# Computed substitutions in a minibinder against a DUF3347 domain-containing protein

The target was a DUF3347 domain-containing protein from a Bdellovibrionales bacterium.

Target sequence: MNFAALIFLPFIFIFSQPIEARISSKRIELTPAIRNELNLILQNTNQLHSACINDDEGSIEKATEKVINSLKRATKNSSMAQVQATHLVKILSAALEKLEVSQNYSGQKRRDSLLEAFKDLVQIAQVYKLEKYNIFFCNKDKALWLQKSSMPKNPINPKKFGKCGRLVQ

Starting minibinder sequence: SVNFPSGGGPATPEEQKQVLELLTERAEFLIEQFELTEEQAKKLFDLLESEFEKAIENGESAFNAYVSILNEVKSFVFNQ

Predicted structure:
Amino acid sequence: MNFAALIFLPFIFIFSQPIEARISSKRIELTPAIRNELNLILQNTNQLHSACINDDEGSIEKATEKVINSLKRATKNSSMAQVQATHLVKILSAALEKLEVSQNYSGQKRRDSLLEAFKDLVQIAQVYKLEKYNIFFCNKDKALWLQKSSMPKNPINPKKFGKCGRLVQ
Amino acid sequence: SVNFPSGGGPATPEEQKQVLELLTERAEFLIEQFELTEEQAKKLFDLLESEFEKAIENGESAFNAYVSILNEVKSFVFNQ
Repeated sequence: MNFAALIFLPFIFIFSQPIEARISSKRIELTPAIRNELNLILQNTNQLHSACINDDEGSIEKATEKVINSLKRATKNSSMAQVQATHLVKILSAALEKLEVSQNYSGQKRRDSLLEAFKDLVQIAQVYKLEKYNIFFCNKDKALWLQKSSMPKNPINPKKFGKCGRLVQ
Repeated sequence: SVNFPSGGGPATPEEQKQVLELLTERAEFLIEQFELTEEQAKKLFDLLESEFEKAIENGESAFNAYVSILNEVKSFVFNQ
């Protein structure tokens, strides 16, 4: 490679990058305090995913409460920050409300209600620069969720569509 | 690899172009990934255009415009 090729390589590399790599570099930075709060929400959401897969209603209820509590704290702390406060607080509040509604149900109705909250939680995980989670979409039931592990396990319809999930970035 | 400094003043014309290009690329990617219909895609771009015009009218910084509109776009897509 000659010196002229070295000068142009970074420029060519930028334009030839896959869209997925370019998009991942555009996630929104947060202060460490808010980032830590949101990372806790995602960690609790991953525990809720595992509870849904294990199909234990008591565990699902308990894991949901942990996500609710972390959402309440993060909503309070984010409302004190001027930058990004409006849209982040809106998403956190929406997820919180939907999780609280889900606690009125059990069985499949609870899971369908949890899906509405998972949509907001996935949005948080994809917009902001946070700990990495796998985001899966099942086009058969339109389920959207996050999980830490790489093998998709559908928490909404685990019996009918358990292995359905395409990685979304 | 575009970075918008937080707390900046109103987006410059160049920043506005960059924001629109990034949001358009993201919207196109989301349409494909979530298999939106042509009608849904049209509604998504109408939403994007409307939110972008509002952000410019309000003198939003590039950072605030990008974050706000990206959130609206993703919310629309995820609730289809």

Structures and binding outcomes alike were computed; no laboratory measurement of affinity stands behind any of them.

## The third helix of the binder

Scored the p.Tyr66His variant of the starting design; predicted verdict: strongly detrimental. The starting design remained the running best. Tyr66, on the binder's third helix, had packed against Ile28 in a loop of the target. With histidine there, the model settled on no binding arrangement it could trust, so no replacement contacts can be described. Histidine is smaller and more polar than tyrosine, which may suit a neighbor like isoleucine less well.

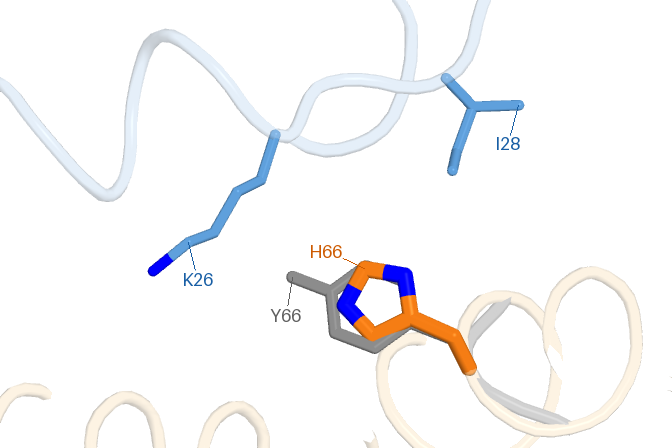
Tyr66 (gray) and its p.Tyr66His replacement (orange), laid onto the earlier design's pose, with target residues Lys26 and Ile28 in blue. These views use one predicted model apiece and draw its polar contacts as dashes; the text follows the consensus of the predictions, so the two can differ.

By prediction, p.Lys74Ala appeared to compromise binding severely, and the running best was again unchanged. Lys74 lies two helical turns after Tyr66. Its side chain had rested on the target's Gln123 and Val127 and hydrogen-bonded to Gln126. Once more the variant gave no reliable pose. Alanine is too short to replace either the packing or the hydrogen bond, a plausible reason for the loss.

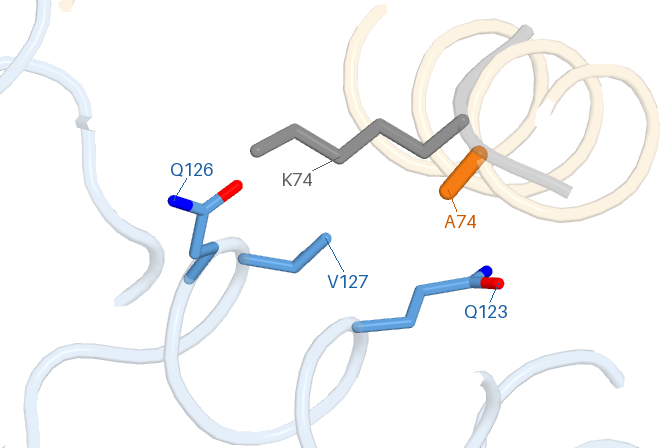
Close-up of p.Lys74Ala, laid onto the earlier design's pose, with target residues Gln123, Gln126 and Val127.

p.Asn71His on the target: probable improvement, and a large one, according to the model. This substitution was carried forward into a new running best. Asn71 had packed on the target's Ile91 and bonded to Gln123 through both its backbone and its side chain. His71 kept Ile91, added packing on Val127 and Tyr128, and hydrogen-bonded to both Gln123 and Tyr128, although the backbone bond to Gln123 was no longer seen. Nearby, Ser75 gained a hydrogen bond to Gln123 and Asn79 one to Lys119, while Phe29 lost its contact with Glu20. Histidine is larger than asparagine, aromatic and still polar, so it could plausibly serve greasy and polar neighbors at once.

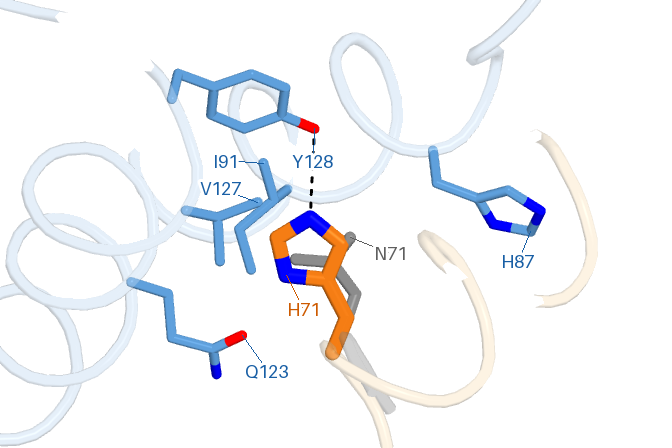
Close-up of p.Asn71His with target residues His87, Ile91, Gln123, Val127 and Tyr128.

As a variant of the running best, p.Phe78Val was predicted to be a much weaker binder of the target, and it was not kept. Phe78, near the end of the third helix, had packed on the target's Lys119, Val122, Gln123 and Leu144. Val78 reached only Lys119 and Leu144. The hydrogen bond from Asn79 to Lys119 also disappeared, while Lys74 picked up packing on Gln126. The smaller side chain probably left part of this surface uncovered.

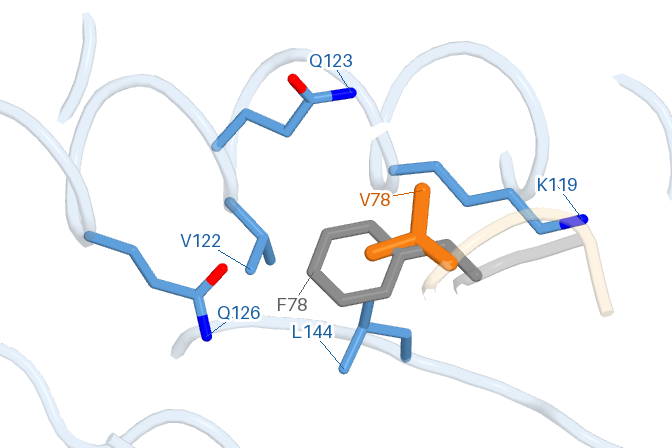
Close-up of p.Phe78Val with target residues Lys119, Val122, Gln123, Gln126 and Leu144.

Scored the p.Leu70Tyr variant; predicted verdict: detrimental, though less drastically than the previous design. The running best stood. Leu70 had packed on the target's Val127, and Tyr70 did the same. Lys74 also gained a contact with Gln126. The contact pattern therefore does not account for the loss; one possibility is that the bulkier, more polar tyrosine was harder to accommodate beside valine.

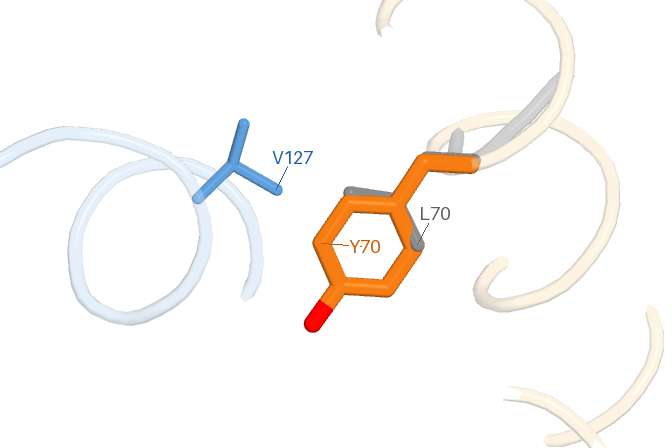
Close-up of p.Leu70Tyr with target residue Val127.

## The first helix of the binder

By prediction, p.Ile31Glu appeared to be neutral, and the running best was retained. Ile31 sits on the first helix and had no steady contact with the target; neither did Glu31. Swapping a greasy side chain for a charged one is a drastic chemical change, so its small effect is most simply read as a sign that this position lies outside the working interface.

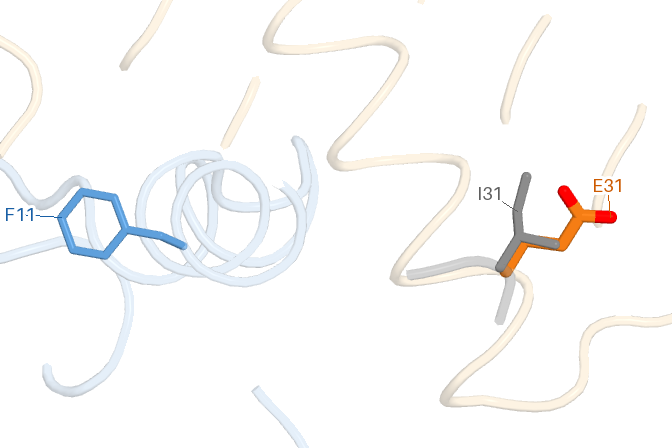
Close-up of p.Ile31Glu with target residue Phe11.

p.Glu25Asn on the target: probable wash, in the model's estimate, so the running best did not change. Glu25, also on the first helix, had formed a salt bridge with the target's Arg22. Asn25 carries no charge and lost that bridge, but it packed on Ile23 instead. The new contact may have offset the lost one, or the salt bridge may have contributed little to begin with.

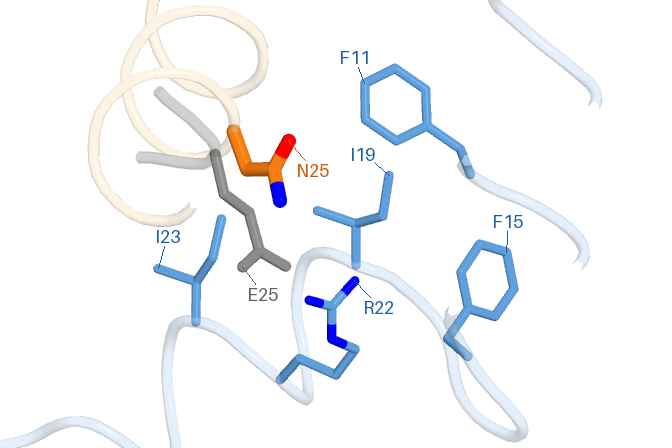
Close-up of p.Glu25Asn with target residues Phe11, Phe15, Ile19, Arg22 and Ile23.

## Where the first and third helices meet the target's strands

As a variant of the running best, p.Phe78Glu was predicted to be a far weaker binder of the target, and it was set aside. Glu78 still packed on Lys119, Gln123 and Leu144 of the target and even gained a hydrogen bond to Gln123. Lys74 added packing on Gln126. Only the contact with Val122 was lost from position 78. That single loss hardly explains so large a drop, and the contacts offer no fuller answer.

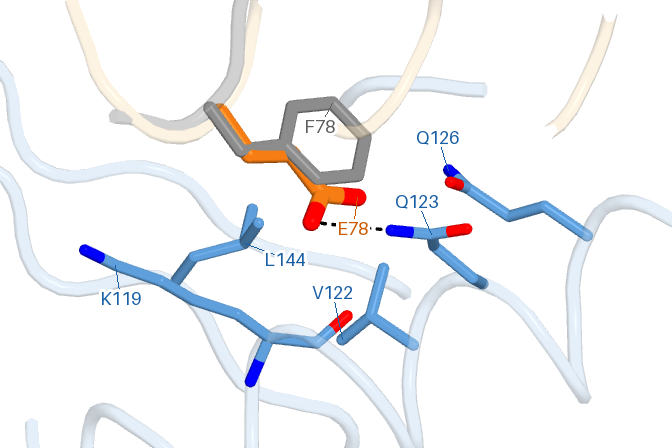
Close-up of p.Phe78Glu with target residues Lys119, Val122, Gln123, Gln126 and Leu144.

Scored the p.Phe78Trp variant; predicted verdict: strongly detrimental, leaving the running best in place. Trp78 kept all four of phenylalanine's contacts and added Gln126. Phe29 also regained Glu20. At the same time His71 lost its packing on Val127 and its hydrogen bond to Tyr128. Tryptophan is the bulkier aromatic, and its extra size may have disturbed the neighboring histidine's fit.

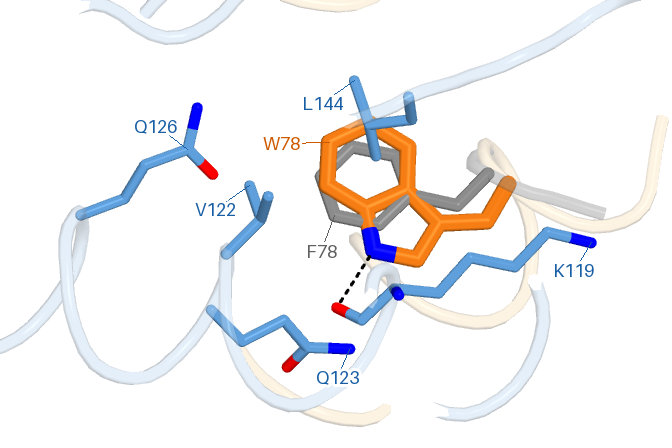
Close-up of p.Phe78Trp with target residues Lys119, Val122, Gln123, Gln126 and Leu144.

By prediction, p.Phe34Ile appeared to compromise binding badly, and the running best was kept. Phe34, at the end of the first helix, had packed on the target's strand residues Phe137 and Leu144 and on Val168 in a loop. Ile34 held Phe137 and Val168 but lost Leu144. Elsewhere, contacts were exchanged: Arg26 packed on Lys26, Phe29 moved from Gln169 to Arg22, and Tyr66 bonded to the backbone of Lys26, while His71 lost its bond to Tyr128 and Phe78 its packing on Lys119. Isoleucine is greasy too, but it lacks the breadth of an aromatic ring, which may be what this pocket needs.

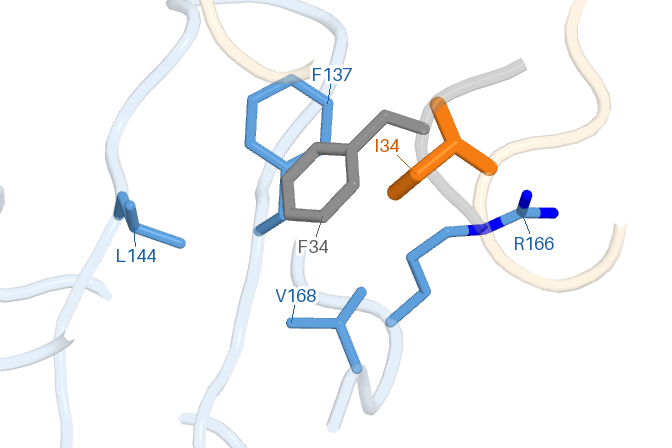
Close-up of p.Phe34Ile with target residues Phe137, Leu144, Arg166 and Val168.

p.Leu70Phe on the target: probable impairment, and a large one, on the model's reckoning. The running best was unchanged. Phe70 kept leucine's contact with Val127 and added Gln126, yet the whole pose shifted. Val67 lost Ile28, and His71 lost both Val127 and its bond to Tyr128. As with tyrosine at this position, the likely difficulty was too much bulk.

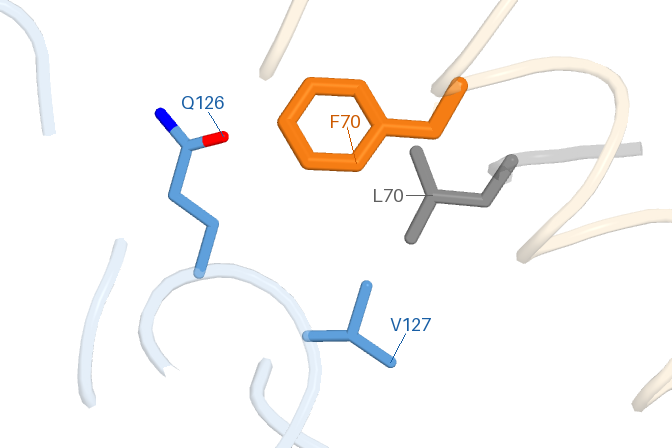
Close-up of p.Leu70Phe with target residues Gln126 and Val127.

As a variant of the running best, p.Phe34Val was predicted to be a much weaker binder of the target, and it was not carried forward. Val34 touched only Phe137, giving up Leu144 and Val168. His71 lost Ile91 and Tyr128, and Ser75 lost Gln123; Lys74 gained Gln126 and Phe78 gained Val168. Valine is smaller still than isoleucine, and the result fits the same inference that this site wants a broad aromatic side chain.

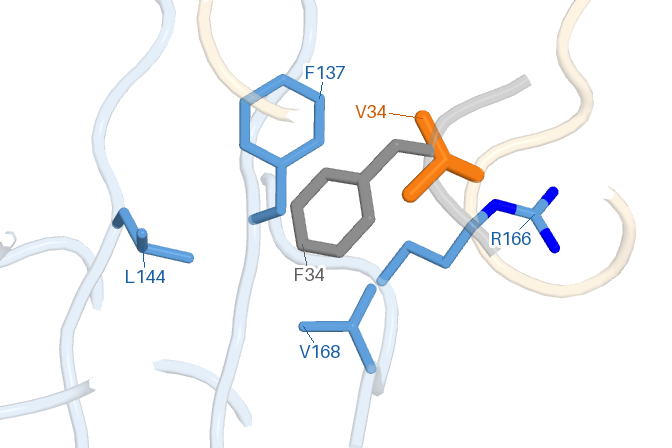
Close-up of p.Phe34Val with target residues Phe137, Leu144, Arg166 and Val168.

## The end of the third helix and the N-terminal loop

Scored the p.Lys74Leu variant; predicted verdict: beneficial. It became the new running best, now carrying His71 and Leu74. The lysine's packing on Val127 and hydrogen bond to Gln126 gave way to leucine's packing on Gln123 and Gln126. Arg26 gained a hydrogen bond to the backbone of Gln126, though it also came near the like-charged Arg27 of the target. Glu35 packed on Arg166, and Ser75 lost its bond to Gln123. Leucine keeps much of the bulk that alanine lacks, without a charge to hold near the surface, which may explain why the two replacements fared so differently.

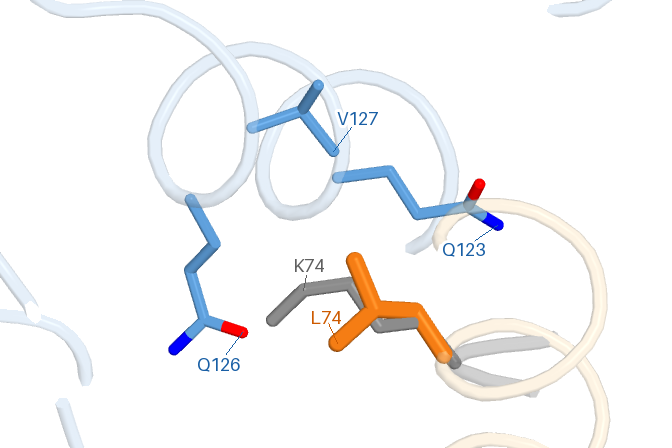
Close-up of p.Lys74Leu with target residues Gln123, Gln126 and Val127.

By prediction, p.Asn79Phe appeared to compromise binding, and the running best was retained. Asn79, one residue beyond Phe78, had hydrogen-bonded to the target's Lys119. Phe79 packed on that lysine instead. Two bonds appeared elsewhere, from Glu35 to Asn139 and from the backbone of Phe78 to Lys119, without rescuing the design. A large greasy ring may simply be a poor exchange for a small polar group beside a charged lysine.

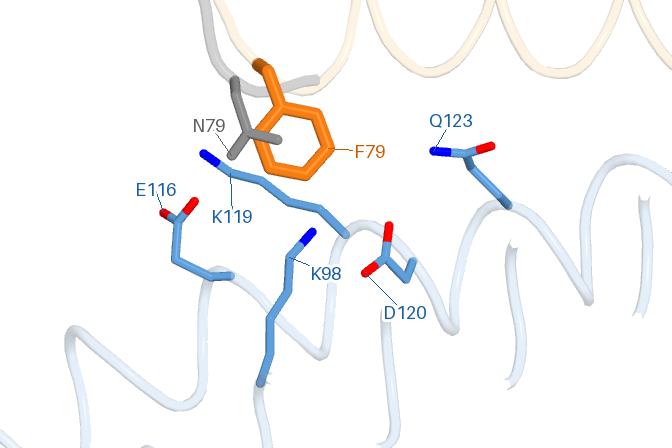
Close-up of p.Asn79Phe with target residues Lys98, Glu116, Lys119, Asp120 and Gln123.

p.Val2Ala on the target: probable wash, as modelled, with no change to the running best. Val2, in the binder's N-terminal loop, had packed on Lys26. Ala2 made only marginal contact with Lys26, Arg27 and Ile28. Glu35 also lost its packing on Arg166, and Tyr66 its bond to the backbone of Lys26. Since trimming the side chain cost so little, valine's contact was probably a minor contributor.

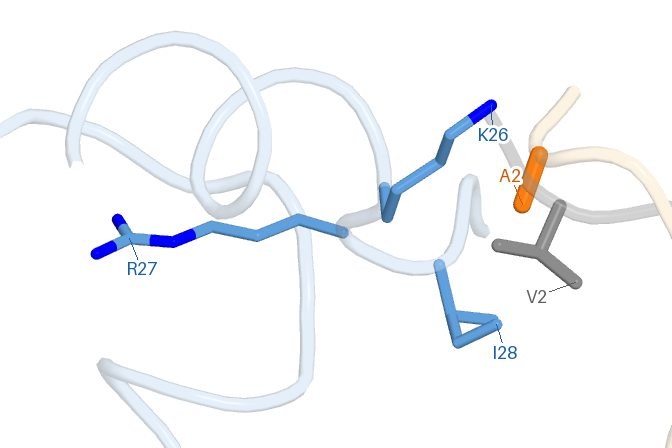
Close-up of p.Val2Ala with target residues Lys26, Arg27 and Ile28.

As a variant of the running best, p.Phe78Arg was predicted to be a stronger binder of the target, by a plain margin, and it became the new running best. Arg78 gave up Val122 and Leu144 but packed on Lys119 and Asp120, formed a salt bridge with Asp120, and hydrogen-bonded to Gln123 and to the backbone of Lys119. His71 gained packing on His87 and a backbone bond to Gln123, and Glu35 bonded to Asn139. Against this, Asn79 lost its bond to Lys119, and Arg78 sat near the like-charged Lys98. The pairing of opposite charges with Asp120 is the likeliest gain, one that valine, glutamate and tryptophan could not offer.

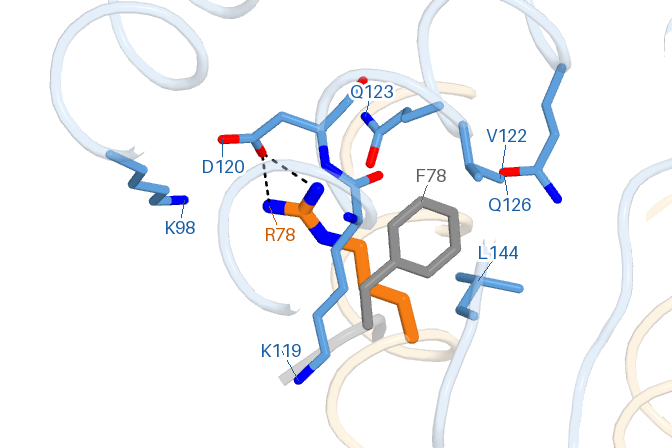
Close-up of p.Phe78Arg with target residues Lys98, Lys119, Asp120, Val122, Gln123, Gln126 and Leu144.

## The final design

The best design overall combined p.Asn71His, p.Lys74Leu and p.Phe78Arg. It was predicted to bind far better than the starting design, with a confidently modelled interface.

Final minibinder sequence: SVNFPSGGGPATPEEQKQVLELLTERAEFLIEQFELTEEQAKKLFDLLESEFEKAIENGESAFNAYVSILHEVLSFVRNQ

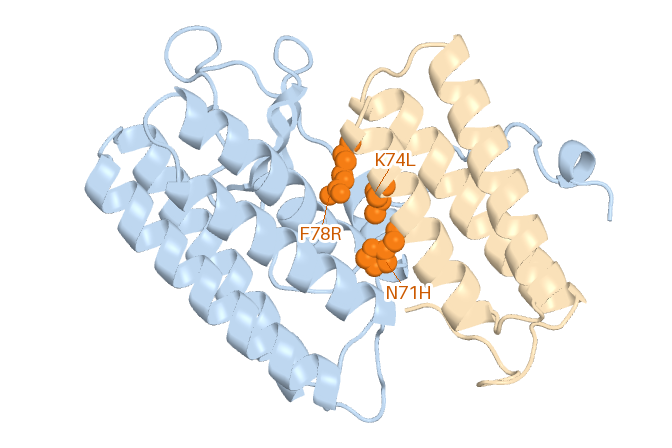
The whole final complex, with the target in pale blue, the binder in pale orange and the side chains that differ from the start as orange spheres.

## What this target wants from a binder

The predictions favor a third helix that carries most of the specific contacts. Position 71 favored histidine, a polar aromatic able to meet Gln123 and Tyr128 while packing on Ile91 and Val127. Position 74 favored leucine: a side chain with some bulk, and no need of a charge. Alanine there fared very badly, although it was tested before His71 was in place. Position 70 favored leucine over the larger tyrosine and phenylalanine, and position 66 favored tyrosine over histidine.

At position 78, the predictions favored a long, positively charged side chain that can pair with Asp120. Valine, glutamate and tryptophan all fell well short of the original phenylalanine, but they were tried before Leu74 arrived, so the comparison with arginine is not perfectly matched.

On the first helix, position 34 favored phenylalanine against Phe137, Leu144 and Val168; smaller greasy side chains were predicted to cost a great deal. Positions 2, 25 and 31 tolerated the single replacement tried at each, which makes them reasonable places to change for other reasons.

The predictions advise against trimming the side chains at 34 and 74, adding bulk at 70, or placing a large greasy ring at 79. They also caution against judging a substitution by its own contacts alone: at 70 and 78, some replacements kept or even gained contacts and were still predicted to bind worse.